# Mutating a nanobody against bis(5'-adenosyl)-triphosphatase

The target was a eukaryotic bis(5'-adenosyl)-triphosphatase: MSAKTNNDKQILFGRFKISPSQIFHKSTHSFSMVNLRPIVLGHVLVVSNRVVPLMSDLEGDEYDDLWRTVRTVQKVLKQQYNCDSFNVAVQDGDGAGQSVPHVHVHILPRYQGDLERNDDIYDALESWAPRDEMATKKPKLEVPDDSKRRDRTVEEMAEEASVYQSILESQSA

The starting nanobody was: QLQLVESGGGLVQAGGSMRLSCAASRNVQPYLMGWHRQAPGKQRELVAKIVGASTSYADSVKGRFTISRDNTKNTVYLQMNSLKVEDTAVYYCAAYGYFEGEEYWGQGTQVTVSS

This is the structural model for those sequences.
């Protein structure tokens, strides 16, 4: 099939049609794309083929394929950029800042000292959108400094863990 | 907040070589780094860029110019070989960051190629 014919199946990121030239990798259940509006140099996405909003909506093989693809893409970016580290982030759902209701994993190459304030990356992720017309400025959440939060007691942590253990036990076959 | 300072310009005979340096005030790995030039009466043009492991060049300088980077010194270089009179220009180092659309420029260094 010629690259110039328009018989190709359209790849969607949410409701947006994604040009084949923006896609650099496809796996069985995922595709990987560059960004129109990258936060940092080399900021890419790994996106589930199926348009669903939550990772818990993925089937097991889709979930596994997504994360194997993330690791593959990290190796490509390490070779290209020789970066020190990555942010690998998912805003899973609208309440977590997901701007497109479609499972996607952000991969951002990082370097020691690349931002004056390391935490600015999280604000940028929360406000990120694939297109300008979707960009929203959400109020910055004022979160207390970690030094001001009290540690929980062993008993408090155990009580919470036991609730989750009970739910998991009720789900086991 | 990123400062760029070019050096290494001057007068050189046609056919000669020259290396320009761009010293940065901090790590330049997060940036697309480029060398631009502006000849008198001409528009500024990109001559070379380096993005991660990738380099690219304007057609007019391919095979003669090489951009490189030494991250331990926060320095970007432009090695210019087989210089021609038409390479005479002020050469500028630029850094393009995607975070908040950052763009930084050096003051420029004059390169004059005599015949």

Residues are numbered sequentially along each chain, not by an antibody scheme. Every structure and effect on binding described here came from computation, not experiment.

The starting design sat mostly against target loops, using all three of its binding loops, or CDRs. In CDR1, Gln29 and Pro30 leaned on target Tyr111, with Pro30 also meeting target Asp114. In CDR2, Val51, Ala53 and Ser54 hydrogen-bonded to the target's helical Gln80, and Val51 rested against target Leu41. In CDR3, Tyr98 covered target Pro38, Val40 and Leu41, while Phe99 formed a backbone-to-backbone hydrogen bond with target Ile39.

Mutant 1. Q29Y replaced the glutamine lying against target Tyr111. With this mutation, predicted recognition of the target deteriorated. No reliable pose emerged, so the cause was uncertain, though a rigid ring may have fitted less well than a flexible amide.

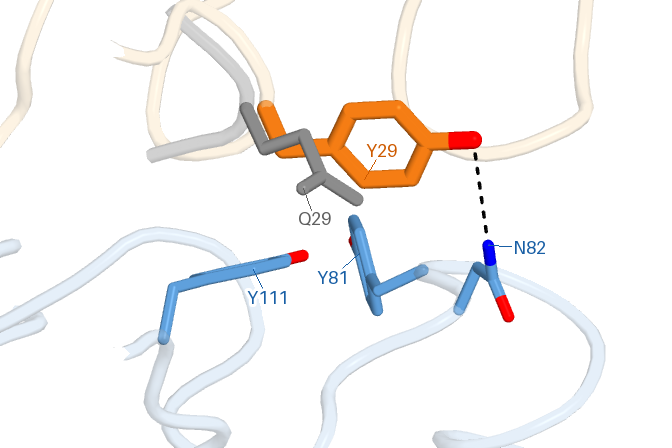
Q29Y near target Tyr81, Asn82 and Tyr111, with the old side chain gray, the new one orange and target residues blue. Here and below, any dashes link polar atoms that lie close in one sampled model; only those that persist from model to model count as bonds in the text.

Mutant 2. P30A/G52P/S54R/F99I altered the proline on target Tyr111 and Asp114, a glycine grazing target Gln80 and Tyr81, the serine bonded to Gln80, and the phenylalanine against target Ile39, Leu115 and Asp120. The computed verdict was greatly reduced binding. The nanobody could not be placed with confidence. Removing one proline and adding another might have reshaped the loops, but no mutation could be singled out.

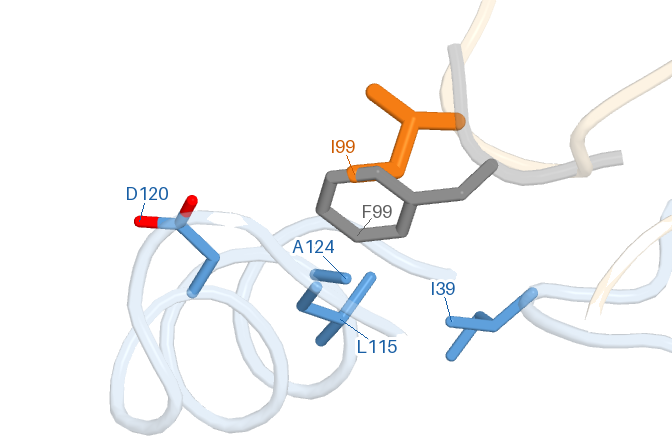
F99I with target Ile39, Leu115, Asp120 and Ala124.

Mutant 3. N27I/V51W/G52I/Y98W changed the binder's peripheral Asn27 and Gly52, along with Val51 and Tyr98, which shared target Leu41. Once these were made, the modelled interaction was severely undermined. There was no dependable pose to inspect, although so much added bulk could have crowded the interface.

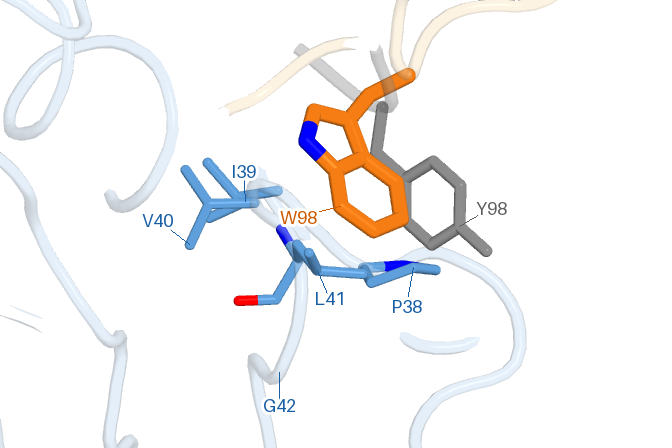
Y98W beside the target stretch from Pro38 to Gly42.

Mutant 4. Q29I put a branched hydrocarbon in place of the glutamine on target Tyr111. Recognition was predicted to deteriorate, and the pose was again uncertain. Taken with Q29Y, this suggested that a more hydrophobic side chain was not necessarily a better neighbour for that target ring.

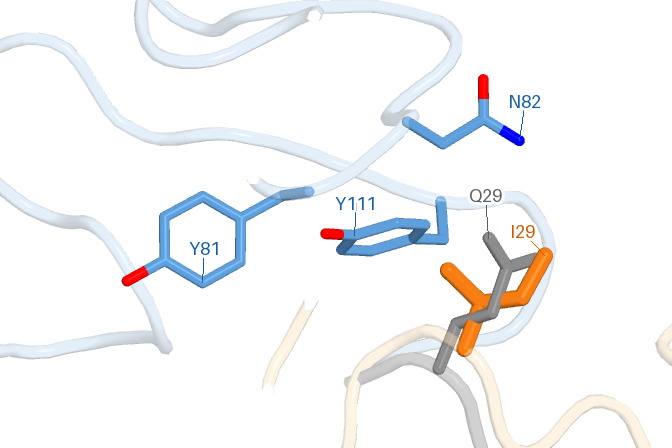
Q29I near target Tyr81, Asn82 and Tyr111.

Mutant 5. F99N exchanged the ring touching target Ile39, Leu115 and Asp120 for a small amide. The verdict was reduced predicted binding, with no trustworthy pose. The mutation may have given up packing without anything else in the loop compensating.

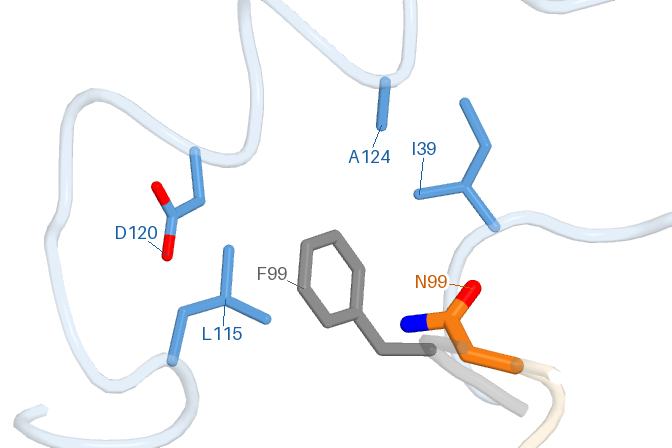
F99N with target Ile39, Leu115, Asp120 and Ala124.

Mutant 6. V51Y/A53Y/Y98I/F99W replaced two CDR2 residues bonded to target Gln80 and the CDR3 pair lying along target Pro38 to Leu41. With these in place, the computed interaction was undermined. No clear binding arrangement remained to show which mutation was responsible.

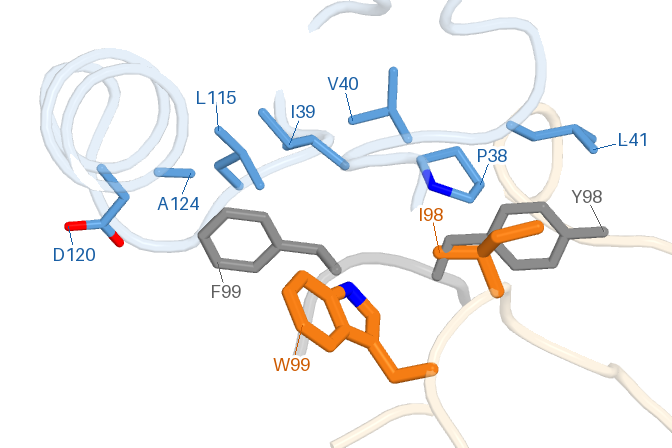
Y98I/F99W with target Pro38 to Leu41, Leu115 and Asp120.

Mutant 7. Y31V/S54D/Y98F/F99M changed a tyrosine brushing target Leu41, the serine bonded to target Gln80, and the same CDR3 pair. Modelled recognition deteriorated sharply. Without a credible pose, the effect of the new charge could not be separated from those of the altered aromatic residues.

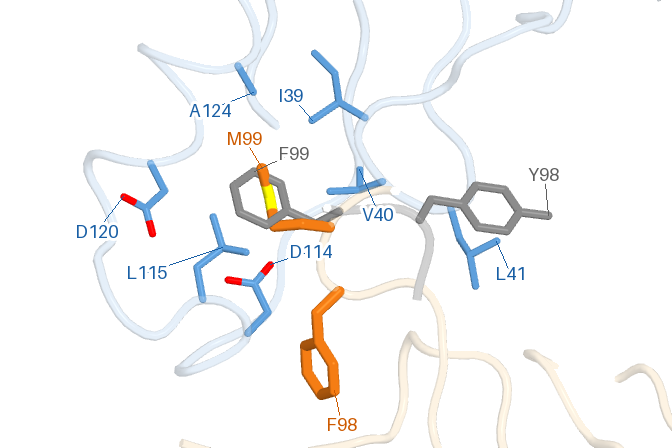
Y98F/F99M with target Ile39 to Leu41, Leu115 and Asp120.

Mutant 8. Q29F/Y31I/A53H/F99Y replaced residues next to target Tyr111, Leu41, Gln80 and Ile39, respectively. The prediction was much weaker binding. The placement was too uncertain to explain the loss, and the starting design remained the current lead.

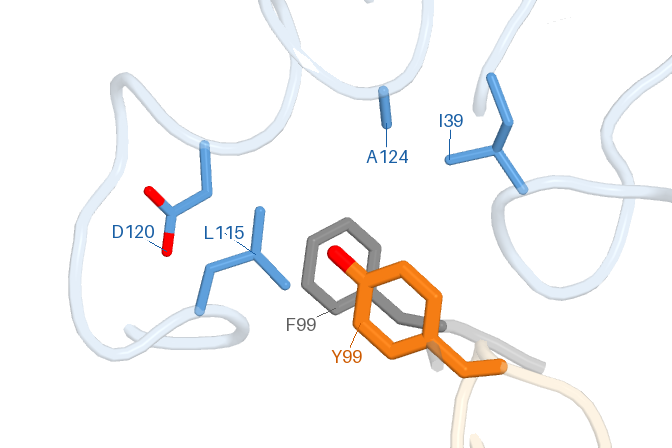
F99Y, laid onto the earlier design's pose, with target Ile39, Leu115, Asp120 and Ala124.

Mutant 9. N27K placed a positive charge where asparagine had skimmed target Tyr111 and Gln112. Once it was made, the predicted interaction stayed about as in the current lead. The lysine formed a salt bridge with target Asp84, but ion pairs at an interface's edge often only just repay the cost of shedding water, which may have applied here. The mutation was not kept.

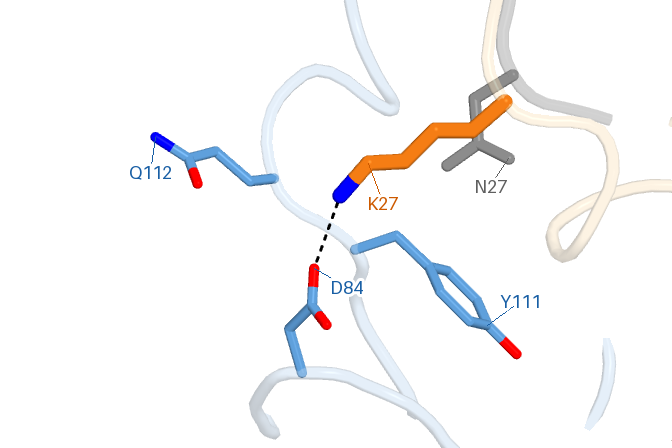
N27K with target Asp84, Tyr111 and Gln112.

Mutant 10. A53Q lengthened an alanine that rested on target Gln80 and bonded to it through the backbone. Predicted recognition improved, and this mutant became the current lead. Gln53 kept both contacts and added a hydrogen bond to the backbone of target Gln79. Its amide probably supplied the reach and polarity that a methyl group lacked.

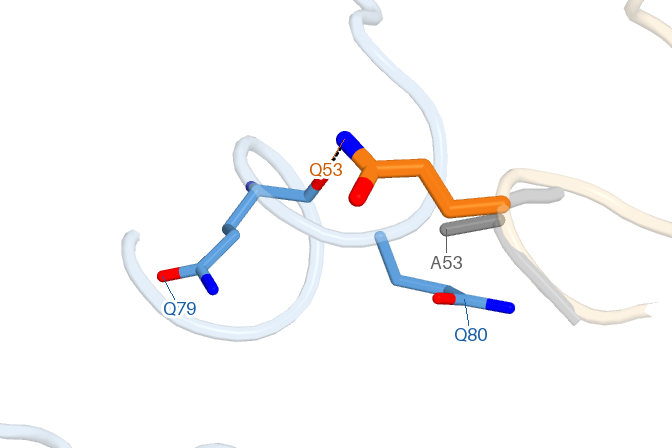
A53Q, with the old binder laid onto the new pose, beside target Gln79 and Gln80.

Mutant 11. Q29M/V51W/S56H/Y98M, built on A53Q, changed the glutamine on target Tyr111, the valine on target Leu41, a serine grazing target Glu159, and Tyr98, which now also reached target Arg152. The computed verdict was reduced binding. Much of the packing survived, but Trp51 lacked the backbone hydrogen bond to target Gln80, Met98 missed Arg152, and His56 had no lasting contact. Hydrophobic packing alone apparently did not make up for these losses.

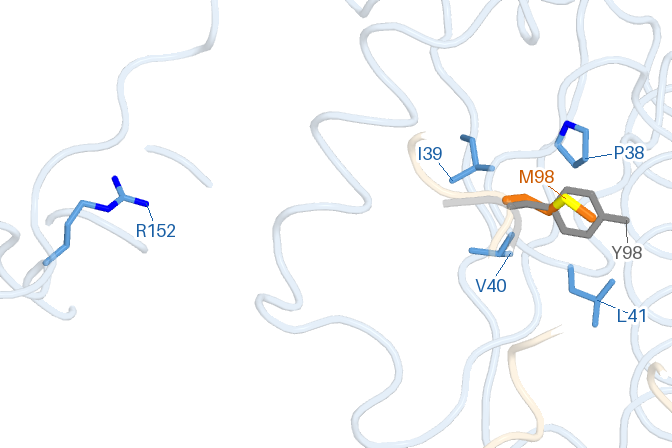
Y98M with target Pro38 to Leu41 and Arg152.

Mutant 12. K49R/V51Y/S54T/Y98F replaced a lysine salt-bridged to target Glu159, two partners of target Gln80, and the tyrosine reaching target Arg152. The modelled interaction was badly undermined. Thr54 kept its hydrogen bond, but the salt bridge, position 51's bond to Gln80 and the Arg152 contact disappeared, and binder Phe99 left target Leu115 and Asp120. Binder Arg26 and Asn27 gained contacts around target Tyr111, Gln112 and Asp114, suggesting that the nanobody had shifted to a poorer fit.

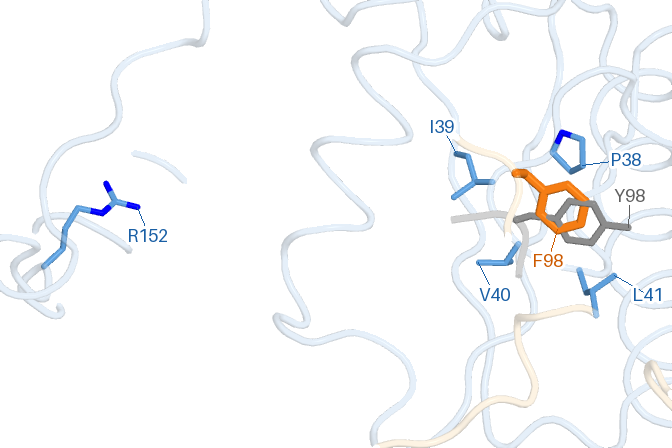
Y98F with target Pro38 to Leu41 and Arg152.

Mutant 13. Y31W enlarged a ring that only brushed target Leu41. Recognition was expected to deteriorate. Tryptophan made the same marginal contact, so the contacts did not explain the result.

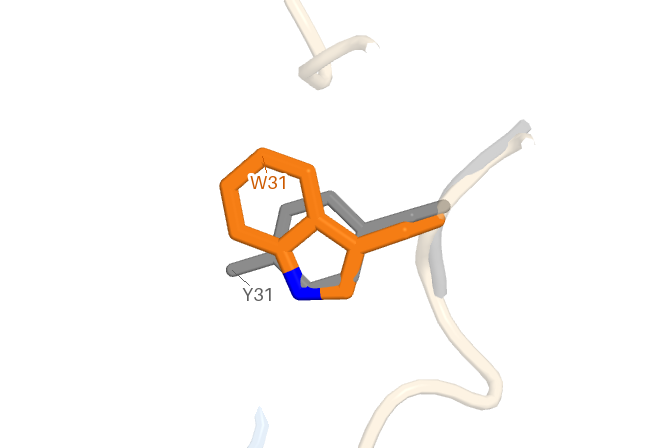
Y31W, with no target residue close enough to be drawn.

Mutant 14. V28I/S54T/F99Y/G101Q changed the binder's Val28 and Gly101, neither in stable contact, the serine bonded to target Gln80, and the phenylalanine on target Ile39, Leu115, Asp120 and Ala124. The verdict was essentially unchanged predicted binding, and the set was not adopted. Thr54 and Tyr99 preserved the hydrogen bonds, the ring now lay against target Leu115 and Pro144, and Gln101 lightly touched target Lys148 to Arg150. Small gains and losses may have cancelled.

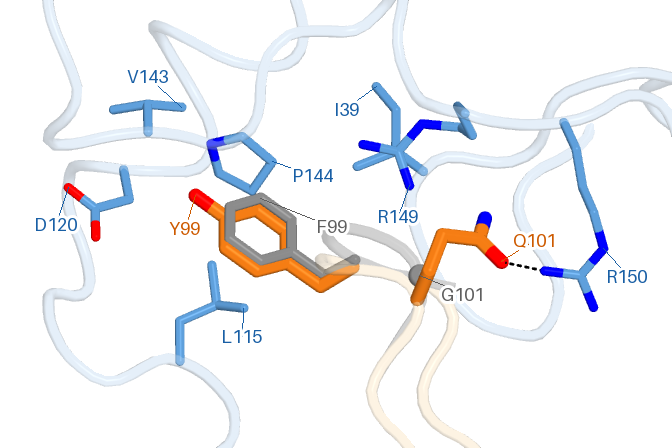
F99Y/G101Q with target Ile39, Leu115, Pro144, Arg149 and Arg150.

Mutant 15. L32E/F99S/G101Q/E102R removed the same phenylalanine ring and changed three residues with no persistent target contact. Once these were made, the predicted interaction was greatly strengthened, and all four joined A53Q in the current lead. Ser99 kept just the backbone bond to target Ile39, while Gln101 settled against target Val143 and Arg149 and bonded backbone to backbone with target Lys148. Binder Gln29 gained a bond to the backbone of target Tyr81. Glu32 only grazed target Leu41 and Arg150, as Arg102 did target Asp146. Since G101Q had accompanied no gain in mutant 14, the smaller residue at 99 or the complementary charges may have helped it seat, though no mutation was isolated.

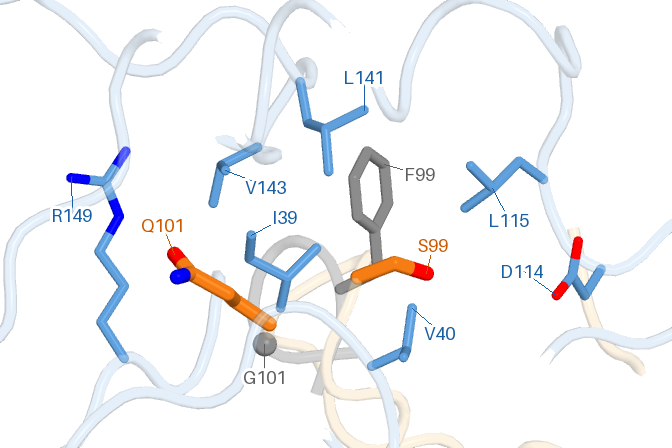
F99S/G101Q with target Ile39, Leu115, Val143 and Arg149.

Mutant 16. N27Y/Y31L/V51E/R102S altered residues lightly touching target Tyr111, Leu41 and Asp146, plus the valine that rested on Leu41 and bonded to target Gln80. Computed recognition deteriorated steeply, and the set was dropped. No convincing pose remained. A carboxylate beside the target's hydrophobic Leu41 was a plausible but unproven cause.

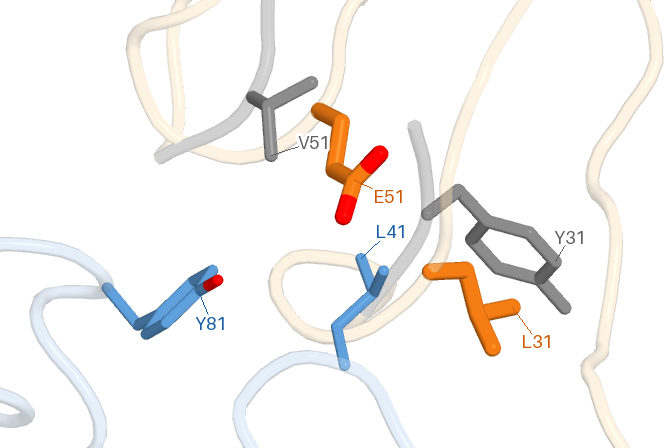
Y31L/V51E with target Leu41 and Tyr81.

The best design was mutant 15, carrying L32E/A53Q/F99S/G101Q/E102R, with a confidently modelled interface and far better predicted binding than the start. Its sequence was: QLQLVESGGGLVQAGGSMRLSCAASRNVQPYEMGWHRQAPGKQRELVAKIVGQSTSYADSVKGRFTISRDNTKNTVYLQMNSLKVEDTAVYYCAAYGYSEQREYWGQGTQVTVSS

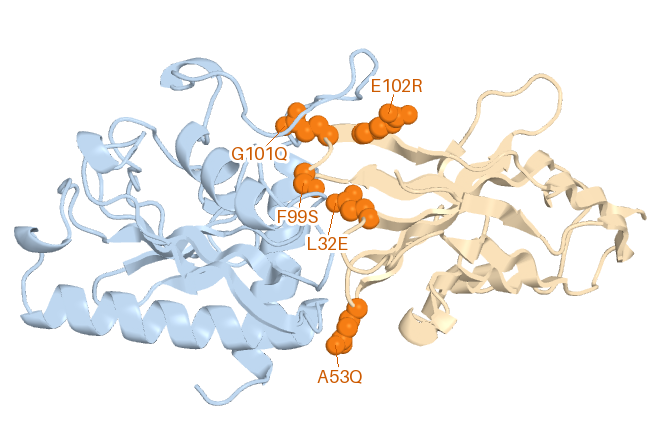
The final complex, with the target pale blue, the binder pale orange and side chains that differ from the start as orange spheres.

Against this target, the predictions favored hydrogen bonds to its backbone around a small hydrophobic patch. Binder Val51 and Tyr98 covered that patch, target Pro38, Val40 and Leu41, with the tyrosine also reaching target Arg152. Glutamine suited binder position 29, beside target Tyr81, Asn82 and Tyr111, and position 53, beside target Gln79 and Gln80. Binder Pro30 supplied packing, and position 54 held target Gln80 with a small hydroxyl side chain. In CDR3, the favored pairing was Ser99, bonded to target Ile39, with Gln101 reaching target Val143, Lys148 and Arg149, although it was seen only alongside binder Glu32 and Arg102.

The predictions disfavored tyrosine or isoleucine at binder position 29, tryptophan at 31, and asparagine alone at 99. Every mutant that put an aromatic or acidic residue at 51, or replaced Tyr98, also fared worse. Those mutations always came with others, but the pattern favored keeping a compact hydrophobic side chain at 51 and tyrosine at 98.